Engineer: How does a small protein grip a surface where greasy side chains lie among charged ones and exposed backbone? Our target, an aminoacyl-tRNA synthetase class I anticodon-binding domain-containing protein from Eubacteriales, poses that problem to a 76-residue minibinder.

The target sequence is: MVDFFEEMPEYDVEMFVHKKMKTTFESSLEVLTEVRPILEAQDDFSVENLNTVIMEYIQNKGIKNGQGLWPLRTATSGKQNTPCGAYEIMHIIGKNETLKRIDISIDMLKKAIG

The starting binder is: SESLEERMRRVAEEVAAKLREEAEKEGKEVEVEIYKDDNGNYRMRIRIYDKKTGEIVEEFVFGSNELDWVIEVFLD

Structure prediction before any mutation:
Amino acid sequence: MVDFFEEMPEYDVEMFVHKKMKTTFESSLEVLTEVRPILEAQDDFSVENLNTVIMEYIQNKGIKNGQGLWPLRTATSGKQNTPCGAYEIMHIIGKNETLKRIDISIDMLKKAIG
Amino acid sequence: SESLEERMRRVAEEVAAKLREEAEKEGKEVEVEIYKDDNGNYRMRIRIYDKKTGEIVEEFVFGSNELDWVIEVFLD
Repeated sequence: MVDFFEEMPEYDVEMFVHKKMKTTFESSLEVLTEVRPILEAQDDFSVENLNTVIMEYIQNKGIKNGQGLWPLRTATSGKQNTPCGAYEIMHIIGKNETLKRIDISIDMLKKAIG
Repeated sequence: SESLEERMRRVAEEVAAKLREEAEKEGKEVEVEIYKDDNGNYRMRIRIYDKKTGEIVEEFVFGSNELDWVIEVFLD
């Protein structure tokens, strides 16, 4: 079991910005801020349900998959390389820890934007 | 007709071919691997590393439910 499942590692806010995923501090903050209430409303944190609700969000917002999924993977793991995707991470750590990590990332991004 | 594993392997070959075109110019190598994790779920690992040092420059791991993401990032 990798350590980020048990405890959120300290990580650099610059990890939210990725050239291939086409993310920025601002877009990452927007995605995390909008996804938080969606996740808070979910009682079912199965991979299947998380995939459904997040892909609906991405489609409705009209952004690329990486623009939505990279901020989620970064916020939930604090790692550039993980053995699984964001949905599995969220499922493993659970709803309360997921929301906590998203809140930490939102604060980090707000500070980085200044 | 096409199984999930077959689709992942086909996408992996396309990603590898695409990334190697650019990697060759930069002295880098690309590995793309399909493997089955301990839970029986297929994963795609994309690893880019420096040819001379062996240092991993960048690495991604995607699940089978993220295949559209892979296509969008690497093939579009």

Analyst: All structures and binding effects here, however believable, are computed rather than measured. The binder starts out leaning mainly on its third strand and second helix.

Engineer: What comes of D38P+I56L+E59Q? The binder's loop residues D38 and I56 have no lasting target contact, while E59, on the third strand, rests against target N81.

Analyst: Predicted affinity is higher, and this design becomes the current lead. Q59 still meets target N81, and P38 and L56 find no steady partner. The contacts don't explain the gain, and no single substitution can take the credit.

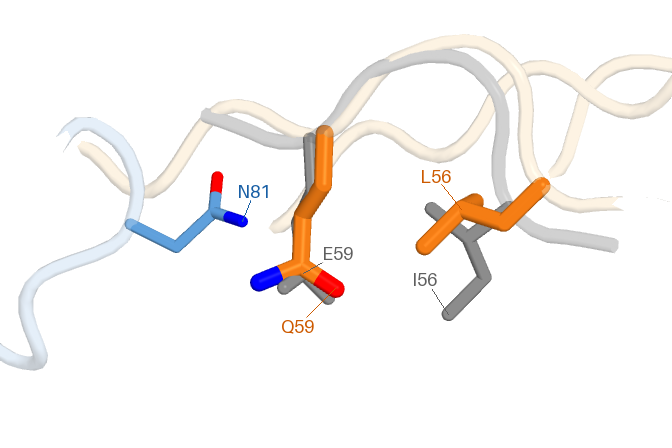
E59Q and I56L are shown with target N81, with old side chains gray, new ones orange and target residues blue. The close-ups each come from a single predicted structure, whose polar contacts are dashed; a bond that most other predictions lack is treated as absent in the text.

Engineer: And D68S+W69F+E72Q, in the second helix? D68 grazes target N65, and W69 lies against target M21, N65, G66, L69, W70 and R73. E72 touches target K64 and N65 and hydrogen-bonds to the backbone of N65 and G66.

Analyst: Predicted affinity is far lower, with no reliable bound arrangement. A smaller ring and a lost carboxylate could both loosen this helix's hold, but their effects can't be separated.

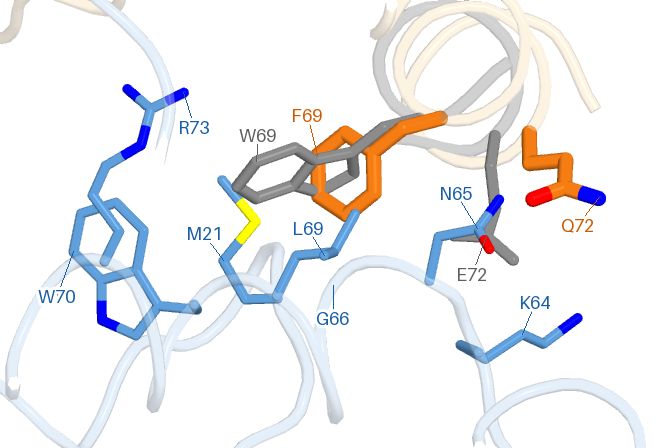
W69F and E72Q are laid onto the earlier design's pose beside target M21, K64, N65, G66, L69, W70 and R73.

Engineer: What about E72D alone, shortening the side chain that reaches the target backbone at N65 and G66?

Analyst: That lowers predicted affinity. D72 keeps the bond to target N65 and forms a salt bridge with K64, but loses the bond to G66. Target R73 also loses its contacts with binder V61, E66 and W69. The shorter reach may shift the binder at a cost the new salt bridge doesn't repay.

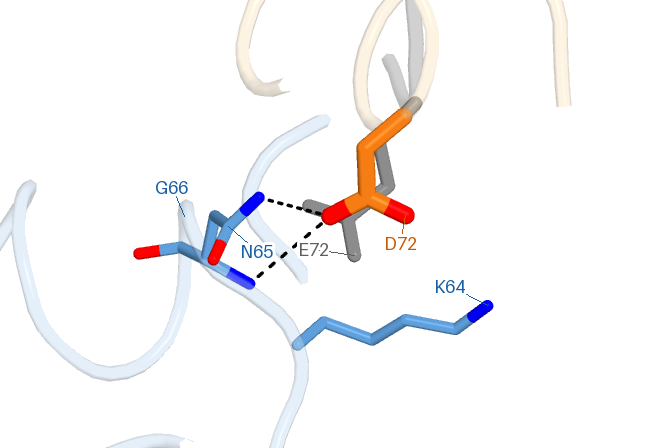
E72D is shown with target K64, N65 and G66.

Engineer: How does W69V fare? The tryptophan spans the target patch from M21 to W70 and R73.

Analyst: It has lower predicted affinity than the current lead. V69 reaches only target N65 and L69, and target R73 loses both its hydrogen bond to the binder's V61 backbone and its salt bridge with binder E66. Valine is hydrophobic, but probably too small to cover this surface.

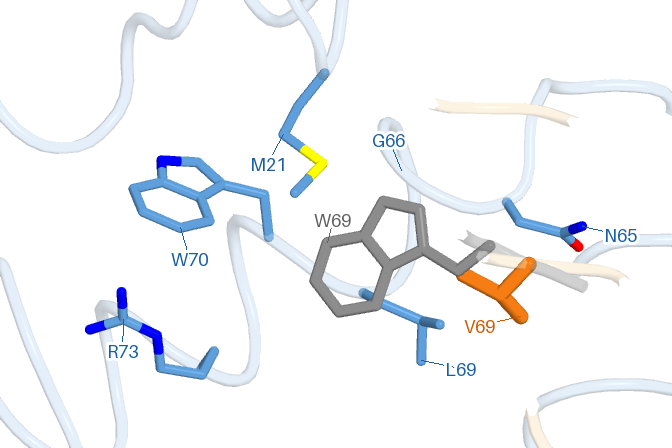
W69V appears among target M21, N65, G66, L69, W70 and R73.

Engineer: And W69N, putting an amide where the indole meets that same patch?

Analyst: Here predicted affinity is much lower, and the binder can't be placed with confidence. Asparagine is both smaller and more polar, so it likely supplies little of the ring's broad nonpolar contact.

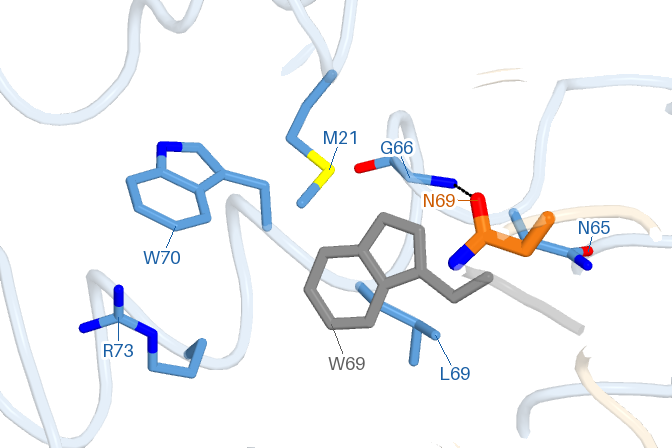
W69N is drawn with target M21, N65, G66, L69, W70 and R73.

Engineer: Further along the helix, binder F74 leans on target K20. What does F74Y do?

Analyst: It sends predicted affinity far lower and leaves no trustworthy pose. The added hydroxyl may be awkward to accommodate, at the interface or within the binder, but there are no contacts to confirm that.

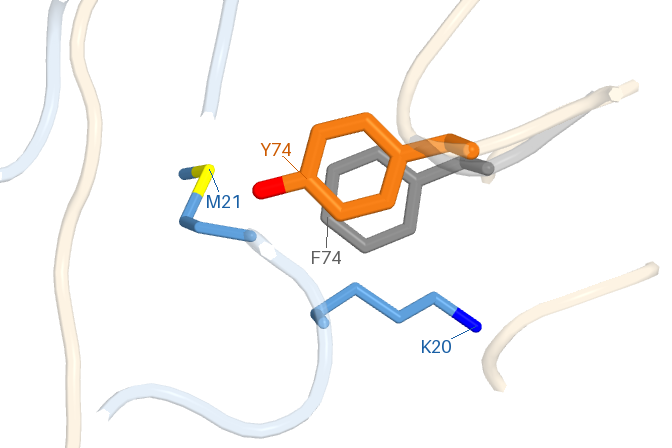
F74Y is shown near target K20 and M21.

Engineer: E13R reverses a charge on the binder's first helix, where E13 has no regular target partner. What follows?

Analyst: Predicted affinity comes out higher, so R13 joins the current lead. It has no regular partner either. Altered overall charge or helix stability might matter, though the contacts offer no explanation.

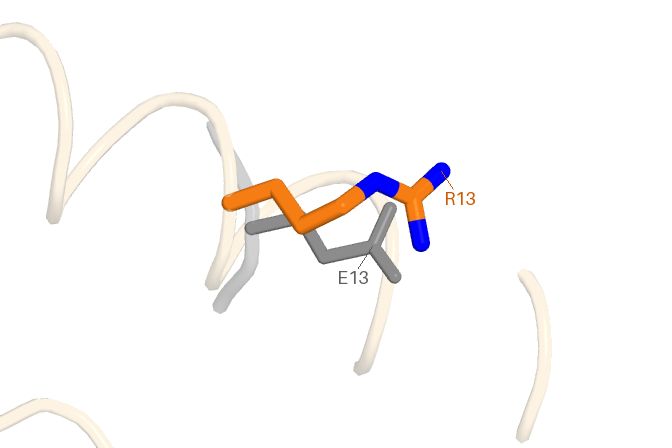
E13R is shown with no target residue near enough to draw.

Engineer: What about N65Y? The binder's own N65, in a loop, only brushes target V47, N51 and Y87.

Analyst: This design has higher predicted affinity and becomes the current lead. Y65 settles against target V47, E48, N51 and Y87. The larger aromatic side chain probably turns a glancing approach into useful packing.

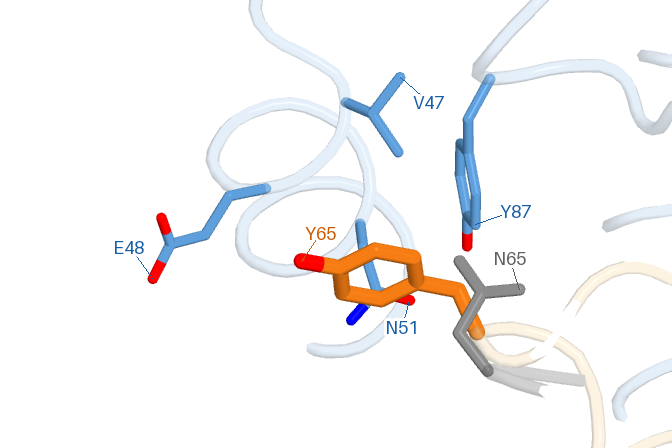
Binder N65Y is shown with target V47, E48, N51 and Y87.

Engineer: Take Y49F+W69V+D76N. Binder Y49, on the second strand, and the terminal D76 make no sustained target contact, while W69 still covers the patch around target L69 and W70.

Analyst: Predicted affinity is far lower. F49 and N76 stay unengaged, V69 meets only target N65 and L69, and the V61 and E66 links to target R73 disappear. Binder Q59 and V61 pick up contacts along target N81, T82 and C84, apparently without compensating. Losing the tryptophan is the likely cause, though the other substitutions may contribute.

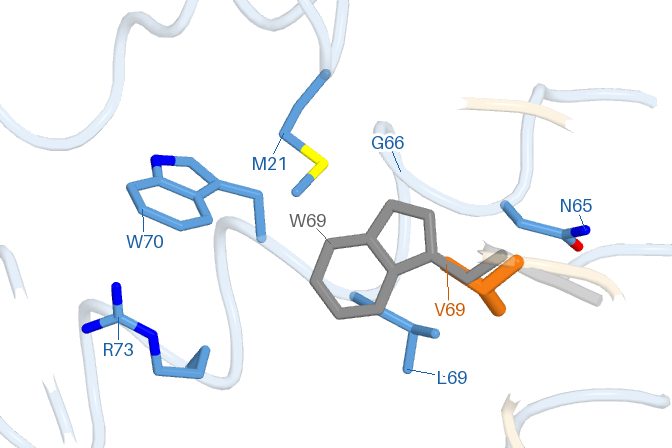
W69V is pictured against target M21, N65, G66, L69, W70 and R73.

Engineer: And E24K+W69V+V73A? Binder E24, on the first helix, has no stable contact, W69 occupies its usual patch, and V73, a helical turn later, touches target K20 and M21.

Analyst: The combination gives much lower predicted affinity. K24 has no steady partner, A73 retains the valine's neighbors, and V69 meets target M21, N65 and L69. Binder Q59, F62 and E66 gain contacts with target N81, M21 and A86 respectively, but the links to target R73 go. Scattered new contacts seem a poor replacement for the indole.

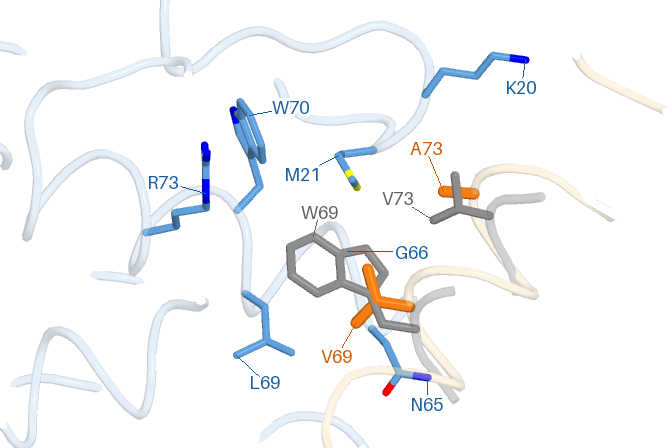
W69V and V73A are shown with target K20, M21, N65, G66, L69, W70 and R73.

Engineer: With R13 and Y65 in the current lead, what does F74Y do to the ring beside target K20?

Analyst: Again predicted affinity is far lower, without a dependable pose. Whatever makes the hydroxyl unfavorable, those additions don't appear to offset it.

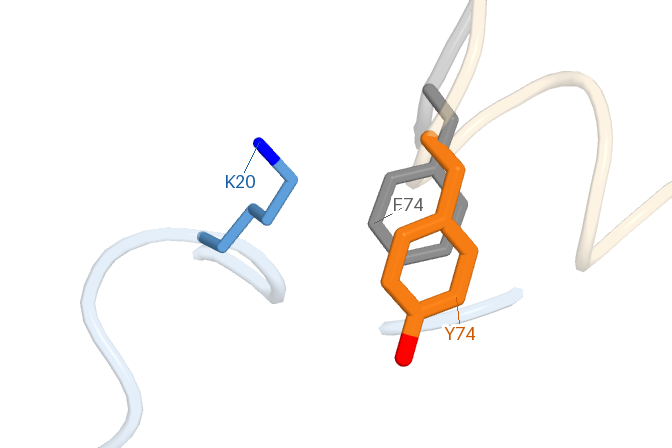
F74Y is drawn beside target K20.

Engineer: F60Y adds the same hydroxyl on the third strand, where F60 contacts target H18 and M21. How does that compare?

Analyst: Predicted affinity is essentially unchanged, and the current lead keeps F60. Y60 has the same partners, while binder E58 trades its hydrogen bond to target H18 for a salt bridge with K20. This position seems to have room for a hydroxyl but little use for one.

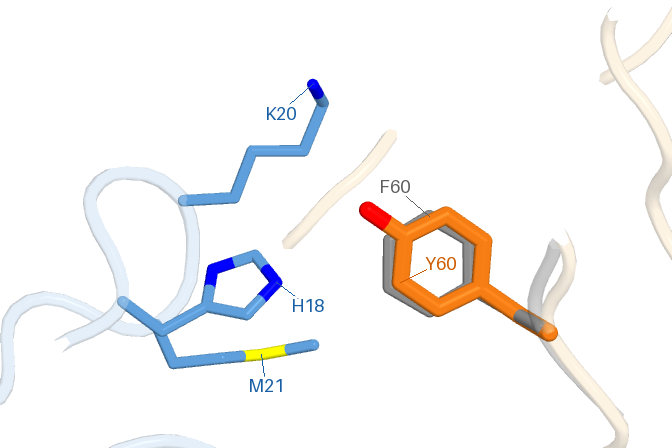
F60Y is shown with target H18, K20 and M21.

Engineer: What about W69V by itself in this lead, where the tryptophan still stretches from target M21 to R73?

Analyst: The result is far lower predicted affinity. V69 holds only target N65 and L69, and binder E66 loses its salt bridge to target R73. This isolates the substitution, and suggests that packing by binder Y65 cannot stand in for the tryptophan.

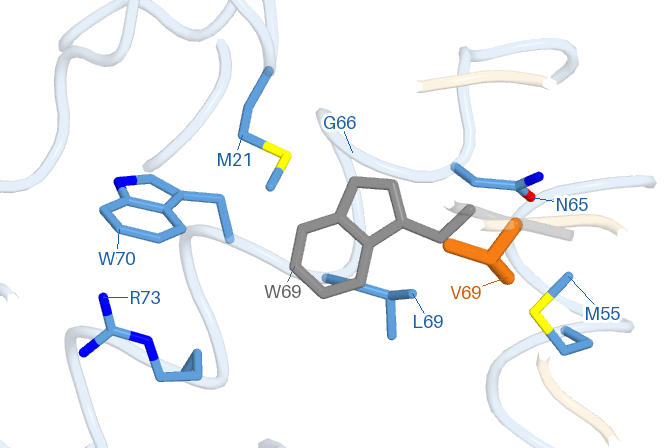
W69V appears with target M21, M55, N65, G66, L69, W70 and R73.

Engineer: Consider Q59N+F60M+F62I, all on the third strand. Q59 skims target N81, F60 sits against target H18 and M21, and F62 just reaches target R73.

Analyst: Predicted affinity falls much lower, and no convincing complex emerges. Removing both aromatic rings may disturb the interface or the binder's own core, but blame can't be assigned to one substitution.

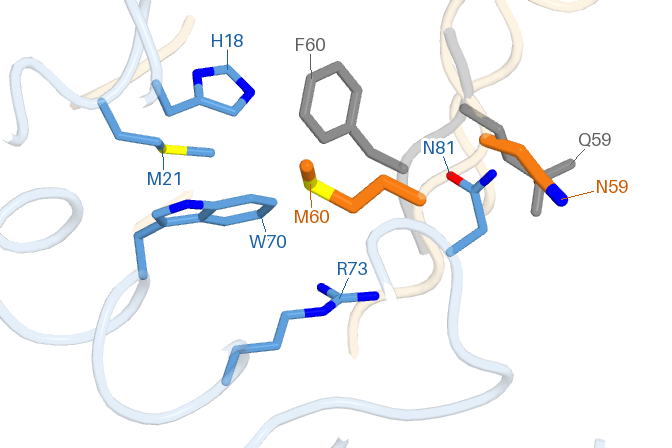
F60M and Q59N are shown with target H18, M21, W70, R73 and N81.

Engineer: And E22K+E58Q+D68E? On the binder's helices, E22 lightly touches target K20 and D68 target N65. On its third strand, E58 hydrogen-bonds to target H18.

Analyst: Together they give far lower predicted affinity, with the binder's placement uncertain. K22 might repel target K20, and a neutral Q58 might hold H18 less well, but neither idea is tested alone.

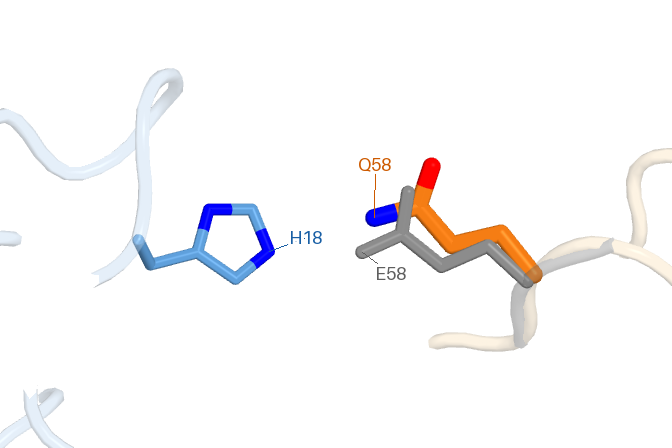
E58Q is laid onto the earlier design's pose next to target H18.

Engineer: What happens with R43A+E55K+V73A? R43, on the second strand, forms a salt bridge with target E88, loop residue E55 has no persistent contact, and V73 meets target K20 and M21.

Analyst: Predicted affinity is higher, and all three substitutions enter the current lead. Neither A43 nor K55 engages the target steadily, and A73 keeps only M21. Binder Y35 now hydrogen-bonds to the backbone of target P83, and binder D37 touches C84, though it also nears the like-charged E88. Binder V61 and E66 lose their links to target R73, and V61 leaves P83. Removing the long arginine may let the sheet settle differently against the target loop, but no substitution is isolated.

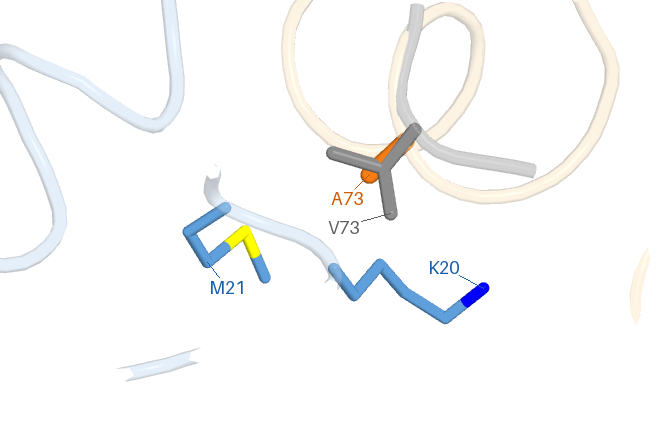
V73A is shown with target K20 and M21.

Engineer: How about V57L+W69V+F74Y? V57, on the third strand, has no consistent contact. W69 now covers target M21, N65, G66, L69 and W70, and F74 still adjoins target K20.

Analyst: Predicted affinity is far lower. L57 scarcely reaches target Q80, Y74 stays against K20, and V69 gives up G66 and W70. Binder F62 gains target M21 and W70, and binder E22 pairs with K20, but binder N39 leaves target I92 and the hydrogen bonds to target H18 and Q80 vanish. The loss fits the separate results for W69V and F74Y.

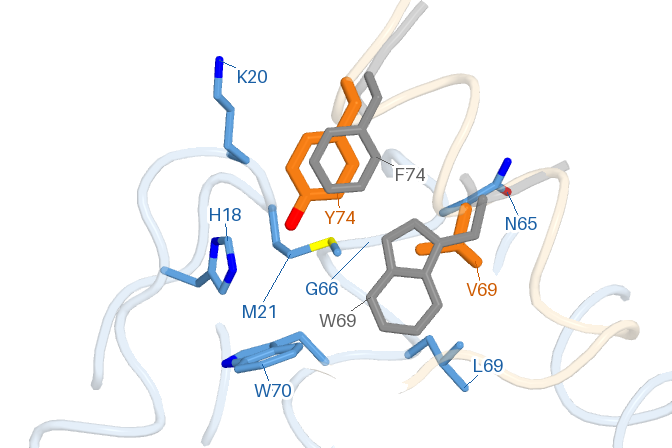
W69V and F74Y are drawn with target H18, K20, M21, N65, G66, L69 and W70.

Engineer: Which design comes out best overall?

Analyst: The one carrying E13R+D38P+R43A+E55K+I56L+E59Q+N65Y+V73A. Its predicted affinity is far higher than the starting binder's, and its interface is modelled with confidence.

Its sequence is: SESLEERMRRVAREVAAKLREEAEKEGKEVEVEIYKDPNGNYAMRIRIYDKKTGKLVEQFVFGSYELDWVIEAFLD

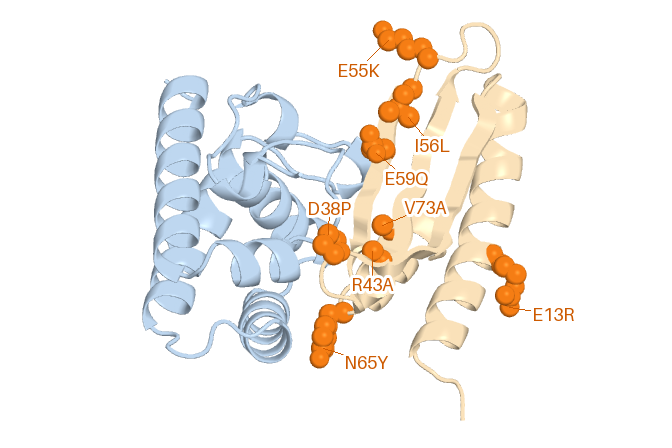
The whole final complex shows the target in pale blue and the binder in pale orange, with side chains that differ from the start as orange spheres.

Engineer: So what does this target want from a binder?

Analyst: The predictions favor large aromatic side chains: tryptophan at binder position 69 across target M21, N65, G66, L69 and W70, tyrosine at 65 against target V47, E48, N51 and Y87, and phenylalanine at 74 beside target K20. At binder position 60, by target H18 and M21, phenylalanine and tyrosine serve about equally.

Around those rings, they favor glutamate's reach at binder position 72 toward the backbone of target N65. The best design also keeps E58 on target H18, while its Y35, R45 and Q59 hydrogen-bond to the target loop from Q80 to P83. Alanine is accommodated at binder positions 43 and 73, and the salt bridges to target E88 and R73 appear dispensable in that setting. The predictions argue against shrinking binder W69, shortening E72 or adding a hydroxyl to F74.